# Substitutions at the interface of a minibinder and a DUF488 protein

The target was a bacterial DUF488 domain-containing protein: MPVAIKRVYEDARDKDGVRILVDRVWPRGMSKEKAKLDHWMKEVGPSNELRKWFGHDPDKYDDFKKKYKEELKSGTQHKELEKLKQITKEHDKNITLLFSAKDEKYNQAQVLKEILDQQQ

The starting design was a minibinder of 81 residues: HSFYESLSPEDQRILDIIYQGFKLAGLPDYDDPEEVLRVIRAFKAGGPEALVADLARRYGYEKEDQELILEGLREAERAHQ

This is the structural model for those sequences.
Amino acid sequence: MPVAIKRVYEDARDKDGVRILVDRVWPRGMSKEKAKLDHWMKEVGPSNELRKWFGHDPDKYDDFKKKYKEELKSGTQHKELEKLKQITKEHDKNITLLFSAKDEKYNQAQVLKEILDQQQ
Amino acid sequence: HSFYESLSPEDQRILDIIYQGFKLAGLPDYDDPEEVLRVIRAFKAGGPEALVADLARRYGYEKEDQELILEGLREAERAHQ
């Protein structure tokens, strides 16, 4: 069963399950009350250096995925990924990853969804 | 017509700088016209520093994130000189 994903700017729905924002920096134009988050896991996101290099450029996305997955193998990002995996398991994948980027295809949340959908 | 096209050439140039700075800082796009006008006004009033102060007040950015945004805006500003 796939993990759900949607932009944080879309209305919160009960069917979203556990709502988890995975942006490192808080989304402009969004209040914490309106976001209705269960978790803000900013530390699972790509490093500032990787995010600056990527610059939301779709042509760089394949390389971005490789670099981000490598970052997720160690350090704080790894610890946060394991926490995210545990939350996903505890709720039978009834979670929604939230992100702010306009590009719904070429973003960091899609990388996390890919990883979570592959776990047992 | 997009809202961007309705802006003066000066405001378009300023917004280009702002959005490049936001992009460098990893901030998401949010193109609500009221927010767009607000960030342009803040930038006109006192450059990158005034804009970051306004954003921090509105959205509660921590110091680390404020510094990241400020760095991105300054880099973008230099690139447009």

The site included the target's V25–M30 loop, its helical residues K42, N48, R51 and K52, and its loop segments G55–H56 and S100–K102. In the starting design, binder residues F22, L27, Y30 and Y59 gathered around target R28, which also formed a salt bridge with binder E35.

All structures and outcomes described here were computed predictions, and none was confirmed by experiment. Each candidate was made from the best design so far, called the parent, and compared with it. Residues belong to the binder unless assigned to the target.

## The binder's first loop and nearby helices

The first candidate, L27Q/D29F, underperformed the parent in silico. L27 had rested against target V25 and R28, and D29 against target K102, but the candidate could not be placed reliably. A polar amide may have suited the leucine's site poorly, although the phenylalanine could equally have been responsible.

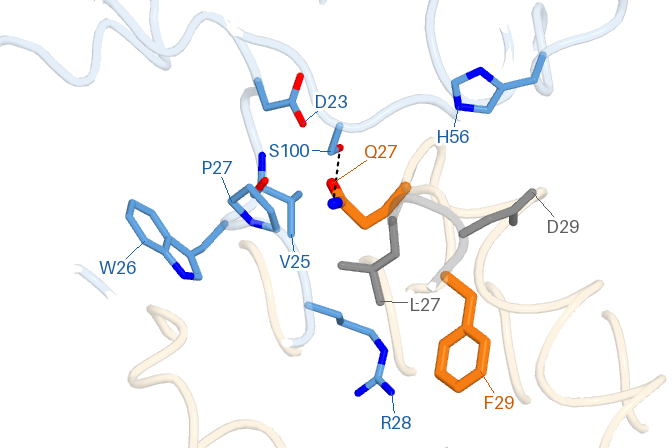
L27Q/D29F is shown near target V25, R28 and S100, with old side chains in gray, new ones in orange and target residues in blue. Each close-up shows one of several predicted models, with close polar atoms joined by dashes; some don't hold up in repeat predictions, and the text doesn't count them.

L24Y/D31Y performed about as well as the parent and was not retained. Position 24 only grazed target K52 with either side chain, while Y31 gave up the salt bridge to target K102. The bridge from E35 to target R28 was among the other losses, perhaps offset by a new backbone hydrogen bond from L27 to target H56.

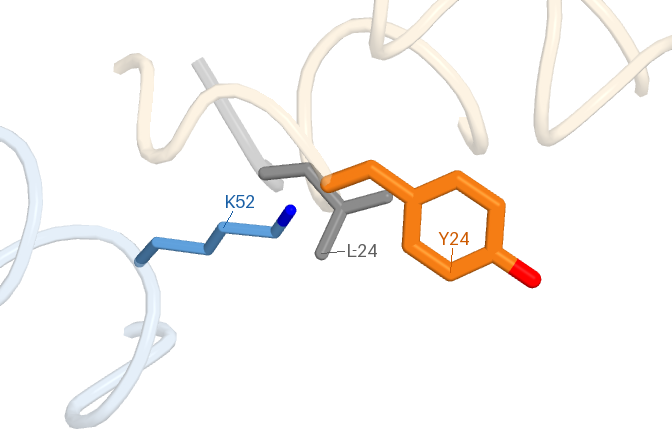
L24Y is shown beside target K52.

With L27K/D29L, the design underperformed in silico. No dependable binding geometry replaced the earlier packing against target V25, R28 and K102. Adding a positive charge and removing a negative one plausibly worked against this basic surface.

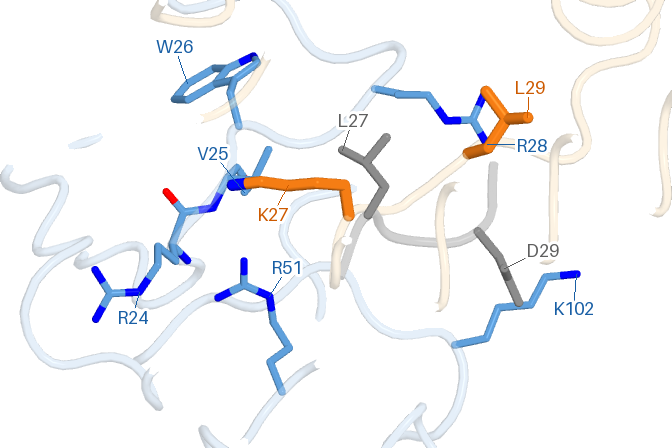
L27K/D29L is overlaid on the parent's pose near target V25, R28 and K102.

L55A/E64R also underperformed. L55 had made only marginal contact with target R28, as had E64 with target N48. Such light contacts did not explain why the candidate's placement became uncertain.

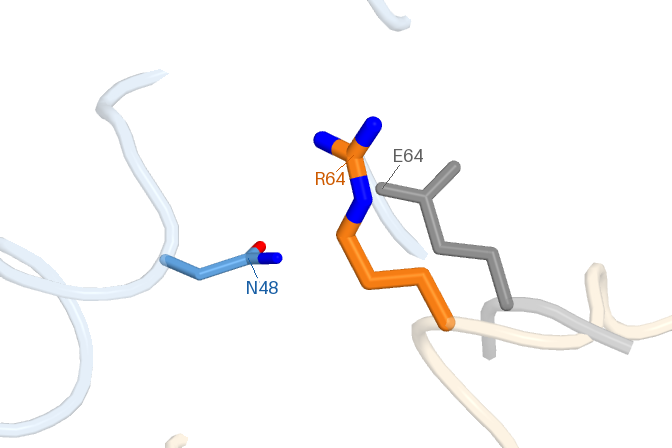
E64R is shown beside target N48.

Y19D/D29S outperformed the parent in silico by a wide margin and replaced it. Where D29 had simply packed against target K102, serine formed a hydrogen bond. Position 19 stayed at the fringe of target R28, although aspartate may have complemented that charge from a distance. G26 and L27 gained contacts with target R51 and E35 packed against target R28, while K23 drew away from target G55. Neither substitution could be credited alone.

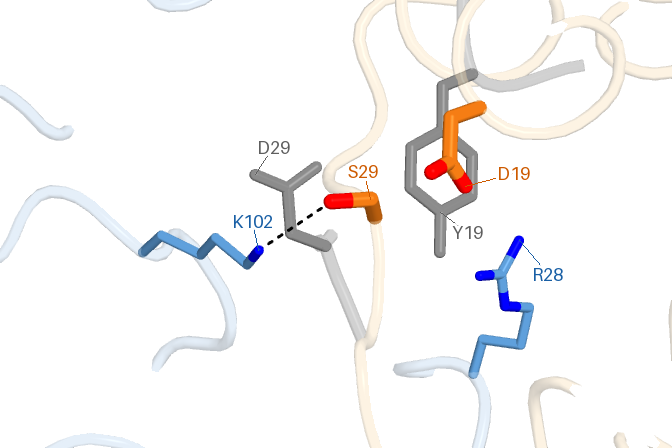
Y19D/D29S is shown with target R28 and K102.

## Contacts with the target's loops and K42

Y59D/D65V greatly underperformed the new parent. Y59 had lain across target W26, R28 and G29 and hydrogen-bonded to the backbone of the last, while D65 had paired with target K42. No credible complex was predicted, consistent with removing both a broad aromatic surface and a salt bridge.

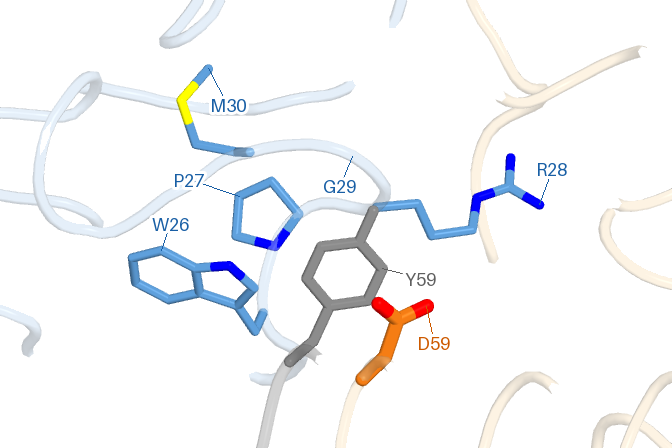
Y59D is shown against the target loop from W26 to M30.

The K23H/P28Y candidate underperformed in silico. Both new rings packed against target H56, and Y28 also hydrogen-bonded to it while preserving the proline's contacts with target S100 and A101. These added contacts did not account for the result; one possibility is that the loop benefited from proline's rigidity.

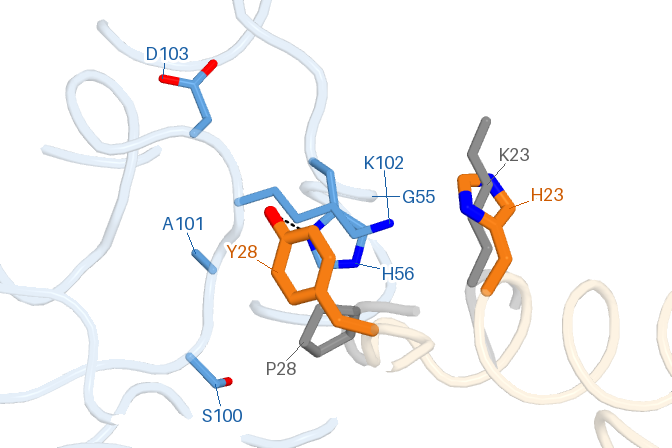
K23H/P28Y is shown with target G55, H56, S100 and A101.

Y59I/E62W underperformed by a large margin. The modelled binder had no well-defined position on the target. Isoleucine could not reproduce the tyrosine's ring or its hydrogen bond to target G29, and tryptophan could not replace the salt bridge from E62 to target K42, so either loss may have mattered.

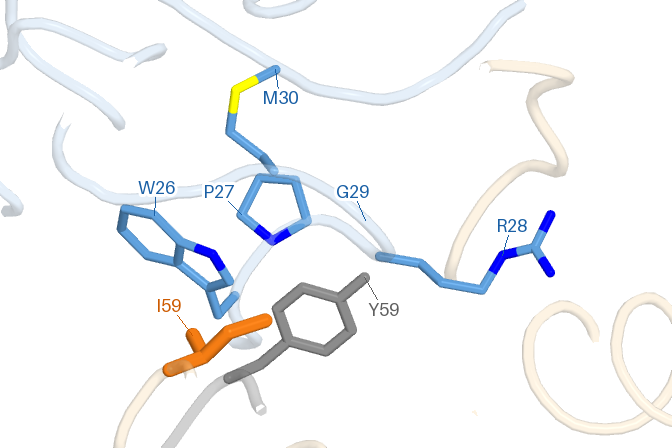
Y59I is shown with target W26, R28 and G29.

For Y30F/Y59F, the outcome was again severe underperformance in silico. Both tyrosines had packed against target R28 and G29, and removing just their hydroxyl groups left the complex unresolved. Loss of the hydrogen bond from Y59 to the target G29 backbone was a plausible cause, though it was not tested separately.

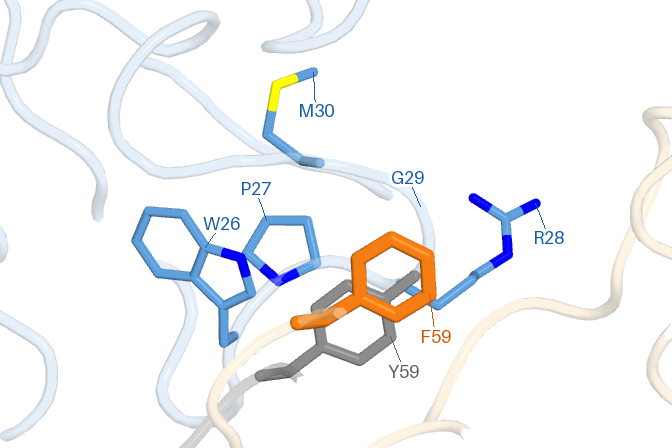
Y59F is shown beside target residues W26 to M30.

F22W/Y30W underperformed the parent. W22 still lay against target R28, but W30 lost the tyrosine's packing and backbone hydrogen bond there and only brushed target Y9 and K102. L55 and Y59 also stopped packing against target R28, and S29 lost its hydrogen bond to target K102. The larger rings may have displaced their neighbours.

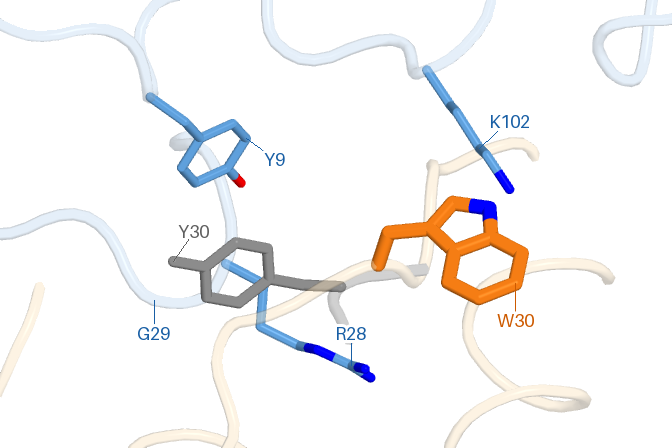
Y30W is shown with target Y9, R28, G29 and K102.

D16N/Y30E came out roughly level in silico, so the parent stayed. Position 16 had no persistent target contact in either form. E30 kept only the packing against target R28, which suggested that the tyrosine's contacts with target Y9 and G29 were dispensable, although a backbone hydrogen bond from A25 to target R51 may have compensated.

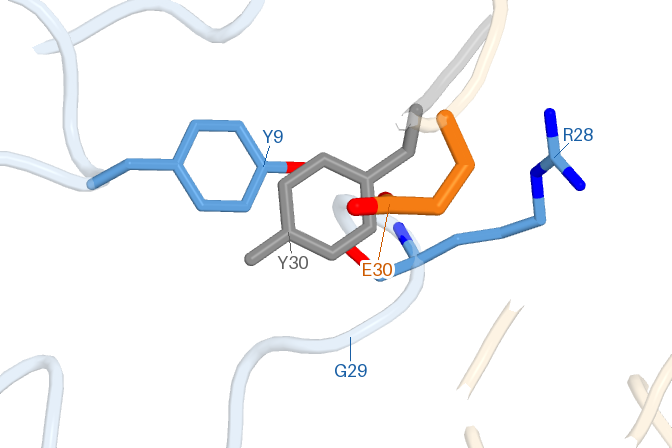
Y30E is shown with target Y9, R28 and G29.

## The binder's helical faces

A25W/Y59I strongly underperformed. A25 had sat at the edge of target R51 and K52, where tryptophan may have been too bulky, and isoleucine again removed the ring facing the target loop. As with the earlier replacements of Y59, the prediction settled on no trustworthy arrangement.

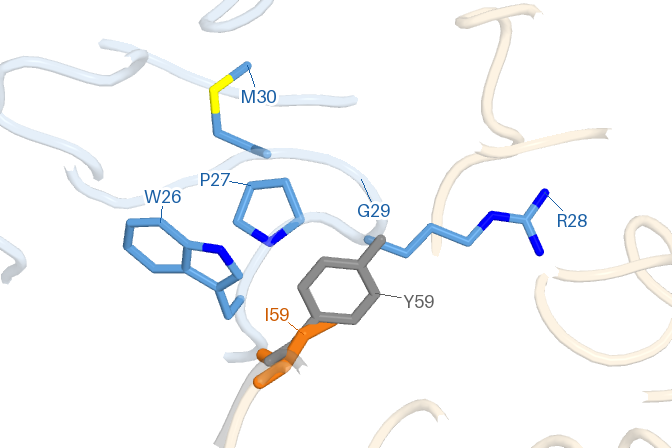
Y59I is shown near target W26, P27, R28 and G29.

Introducing D19P/L24F made the design underperform heavily in silico. The original residues had only skimmed target R28 and K52, respectively, so lost contacts hardly explained the uncertain docking. Proline lacks a backbone amide hydrogen and may have disrupted the binder's first helix.

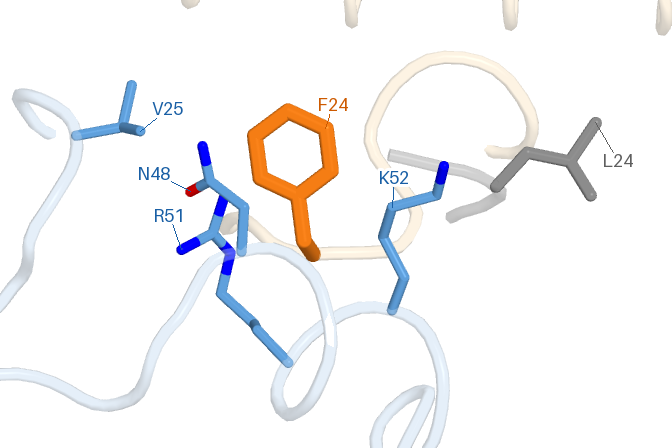
L24F is overlaid on the parent's pose near target V25, N48, R51 and K52.

D19Y/E64F likewise underperformed the parent by far. It restored the starting tyrosine at position 19 and removed the hydrogen bond from E64 to target N48, leaving no reliable model of the complex. Exchanging two acidic residues for aromatics may have weakened the predicted attraction to this basic site.

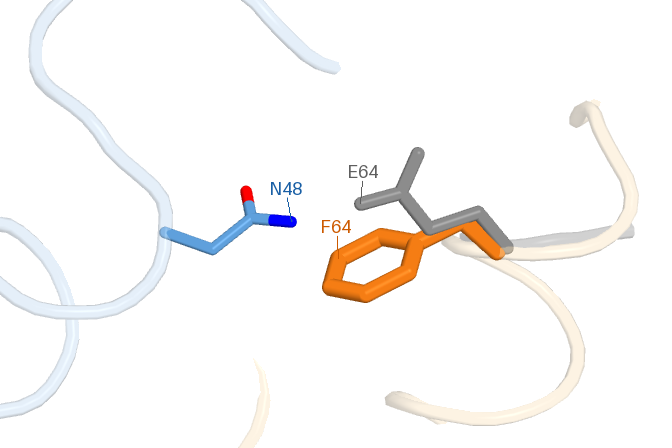
E64F is overlaid on the parent's pose beside target N48.

E35I/L68I underperformed sharply in silico. E35 had supplied packing and a salt bridge to target R28, and L68 had rested on target N48 and K52. The candidate's orientation was indeterminate. The missing charge was a likely contributor, but β-branched isoleucine may also have fitted either helix poorly.

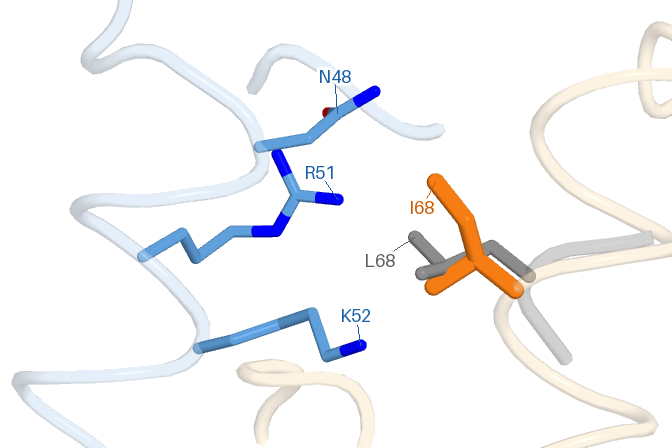
L68I is shown with target N48, R51 and K52.

## Around target R28 and the adjoining helices

Y30W/D65I underperformed the parent. W30 retained packing against target R28 but none of the tyrosine's other contacts. I65 still touched target V25 but could not pair with target K42, so the result may have reflected lost polar interactions at either position.

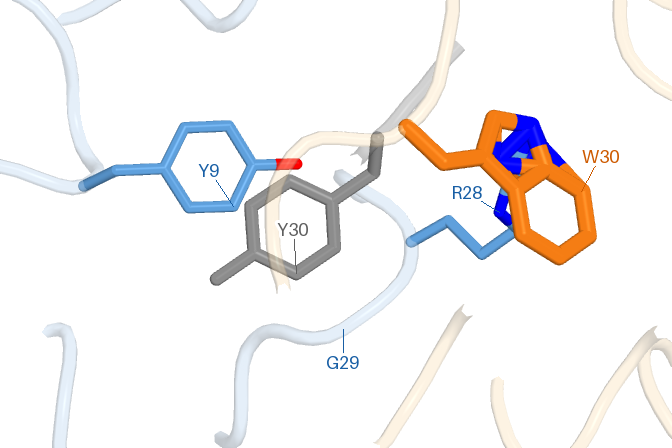
Y30W is shown beside target Y9, R28 and G29.

With Y30I/L55D, the candidate greatly underperformed in silico. I30 packed against target R28, and D55 exchanged the leucine's packing there for a salt bridge. However, E35 lost its packing against that arginine, and G26 its backbone hydrogen bond to target R51. The new ion pair may not have repaid the cost of putting a carboxylate in a leucine's place.

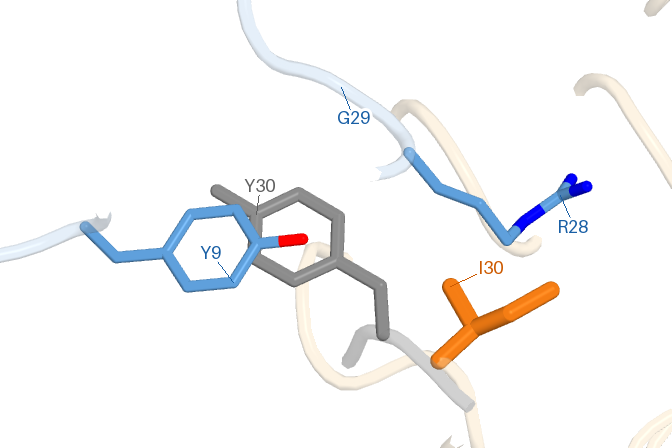
Y30I is shown with target Y9, R28 and G29.

L24Y/Y30A far outperformed the parent in silico, and both substitutions were kept. A30 retained only packing against target R28, and Y24, like the leucine, scarcely reached target K52. D65 gained a hydrogen bond to target N48, while G26, Y59 and L68 lost contacts with target R51, G29 and K52, respectively. The contacts did not readily explain the gain. A small residue at position 30 may have let the loop settle, but L24Y had previously appeared only alongside D31Y, so its share remained unknown.

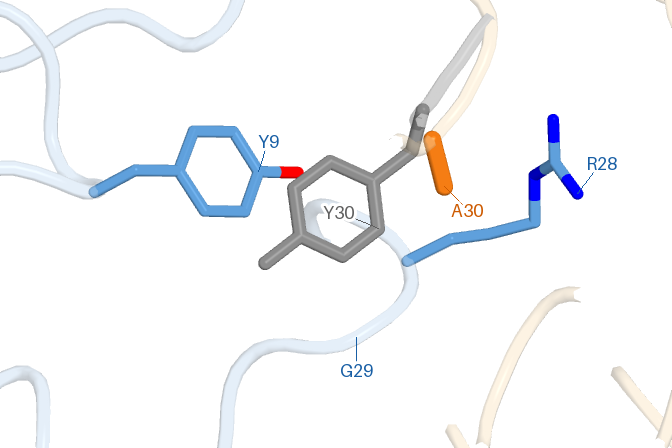
Y30A is shown near target Y9, R28 and G29.

## The interface as a whole

The best design overall was Y19D/L24Y/D29S/Y30A, which had a confidently predicted interface and far outperformed the start in silico: HSFYESLSPEDQRILDIIDQGFKYAGLPSADDPEEVLRVIRAFKAGGPEALVADLARRYGYEKEDQELILEGLREAERAHQ

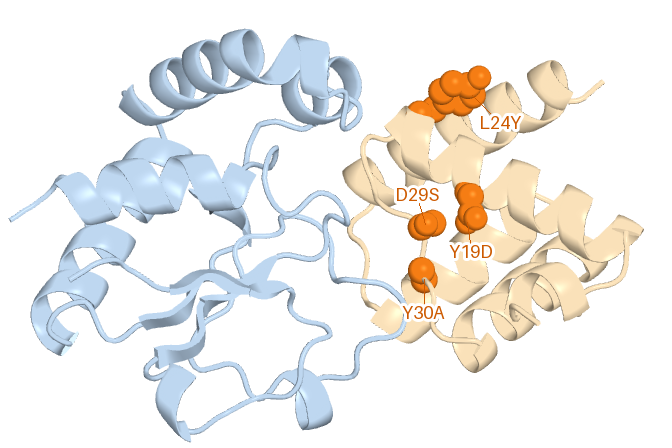
The final complex is shown with the target in pale blue, the binder in pale orange and the Y19D/L24Y/D29S/Y30A side chains as orange spheres.

The predictions favored a binder that surrounded target R28 with packing from F22, A30, L55 and Y59 and met its charge with E35. Tyrosines at positions 59 and 61 combined ring packing with hydrogen bonds to the target backbone at G29 and W26. In the first loop, L27 lay against target V25 and R51, P28 against target S100 and A101, and the small, polar S29 hydrogen-bonded to target K102. Acidic residues completed the interface: D31, E62 and E71 paired with target K102, K42 and K52, respectively, while E64 and D65 hydrogen-bonded to target N48. Aspartate at 19 and tyrosine at 24 accompanied the gains despite little direct contact.

Because substitutions came in pairs, preferences at single positions remained inferences. The most consistent was to preserve Y59, since every candidate replacing it, even with phenylalanine, fared far worse. Position 30 accommodated alanine or glutamate, whereas candidates with phenylalanine, tryptophan or isoleucine there underperformed. The predictions also disfavored candidates that put polar residues at 27, shortened or charged L55, placed proline in the first helix, or traded the acids at 35, 62, 64 and 65 for hydrophobic side chains.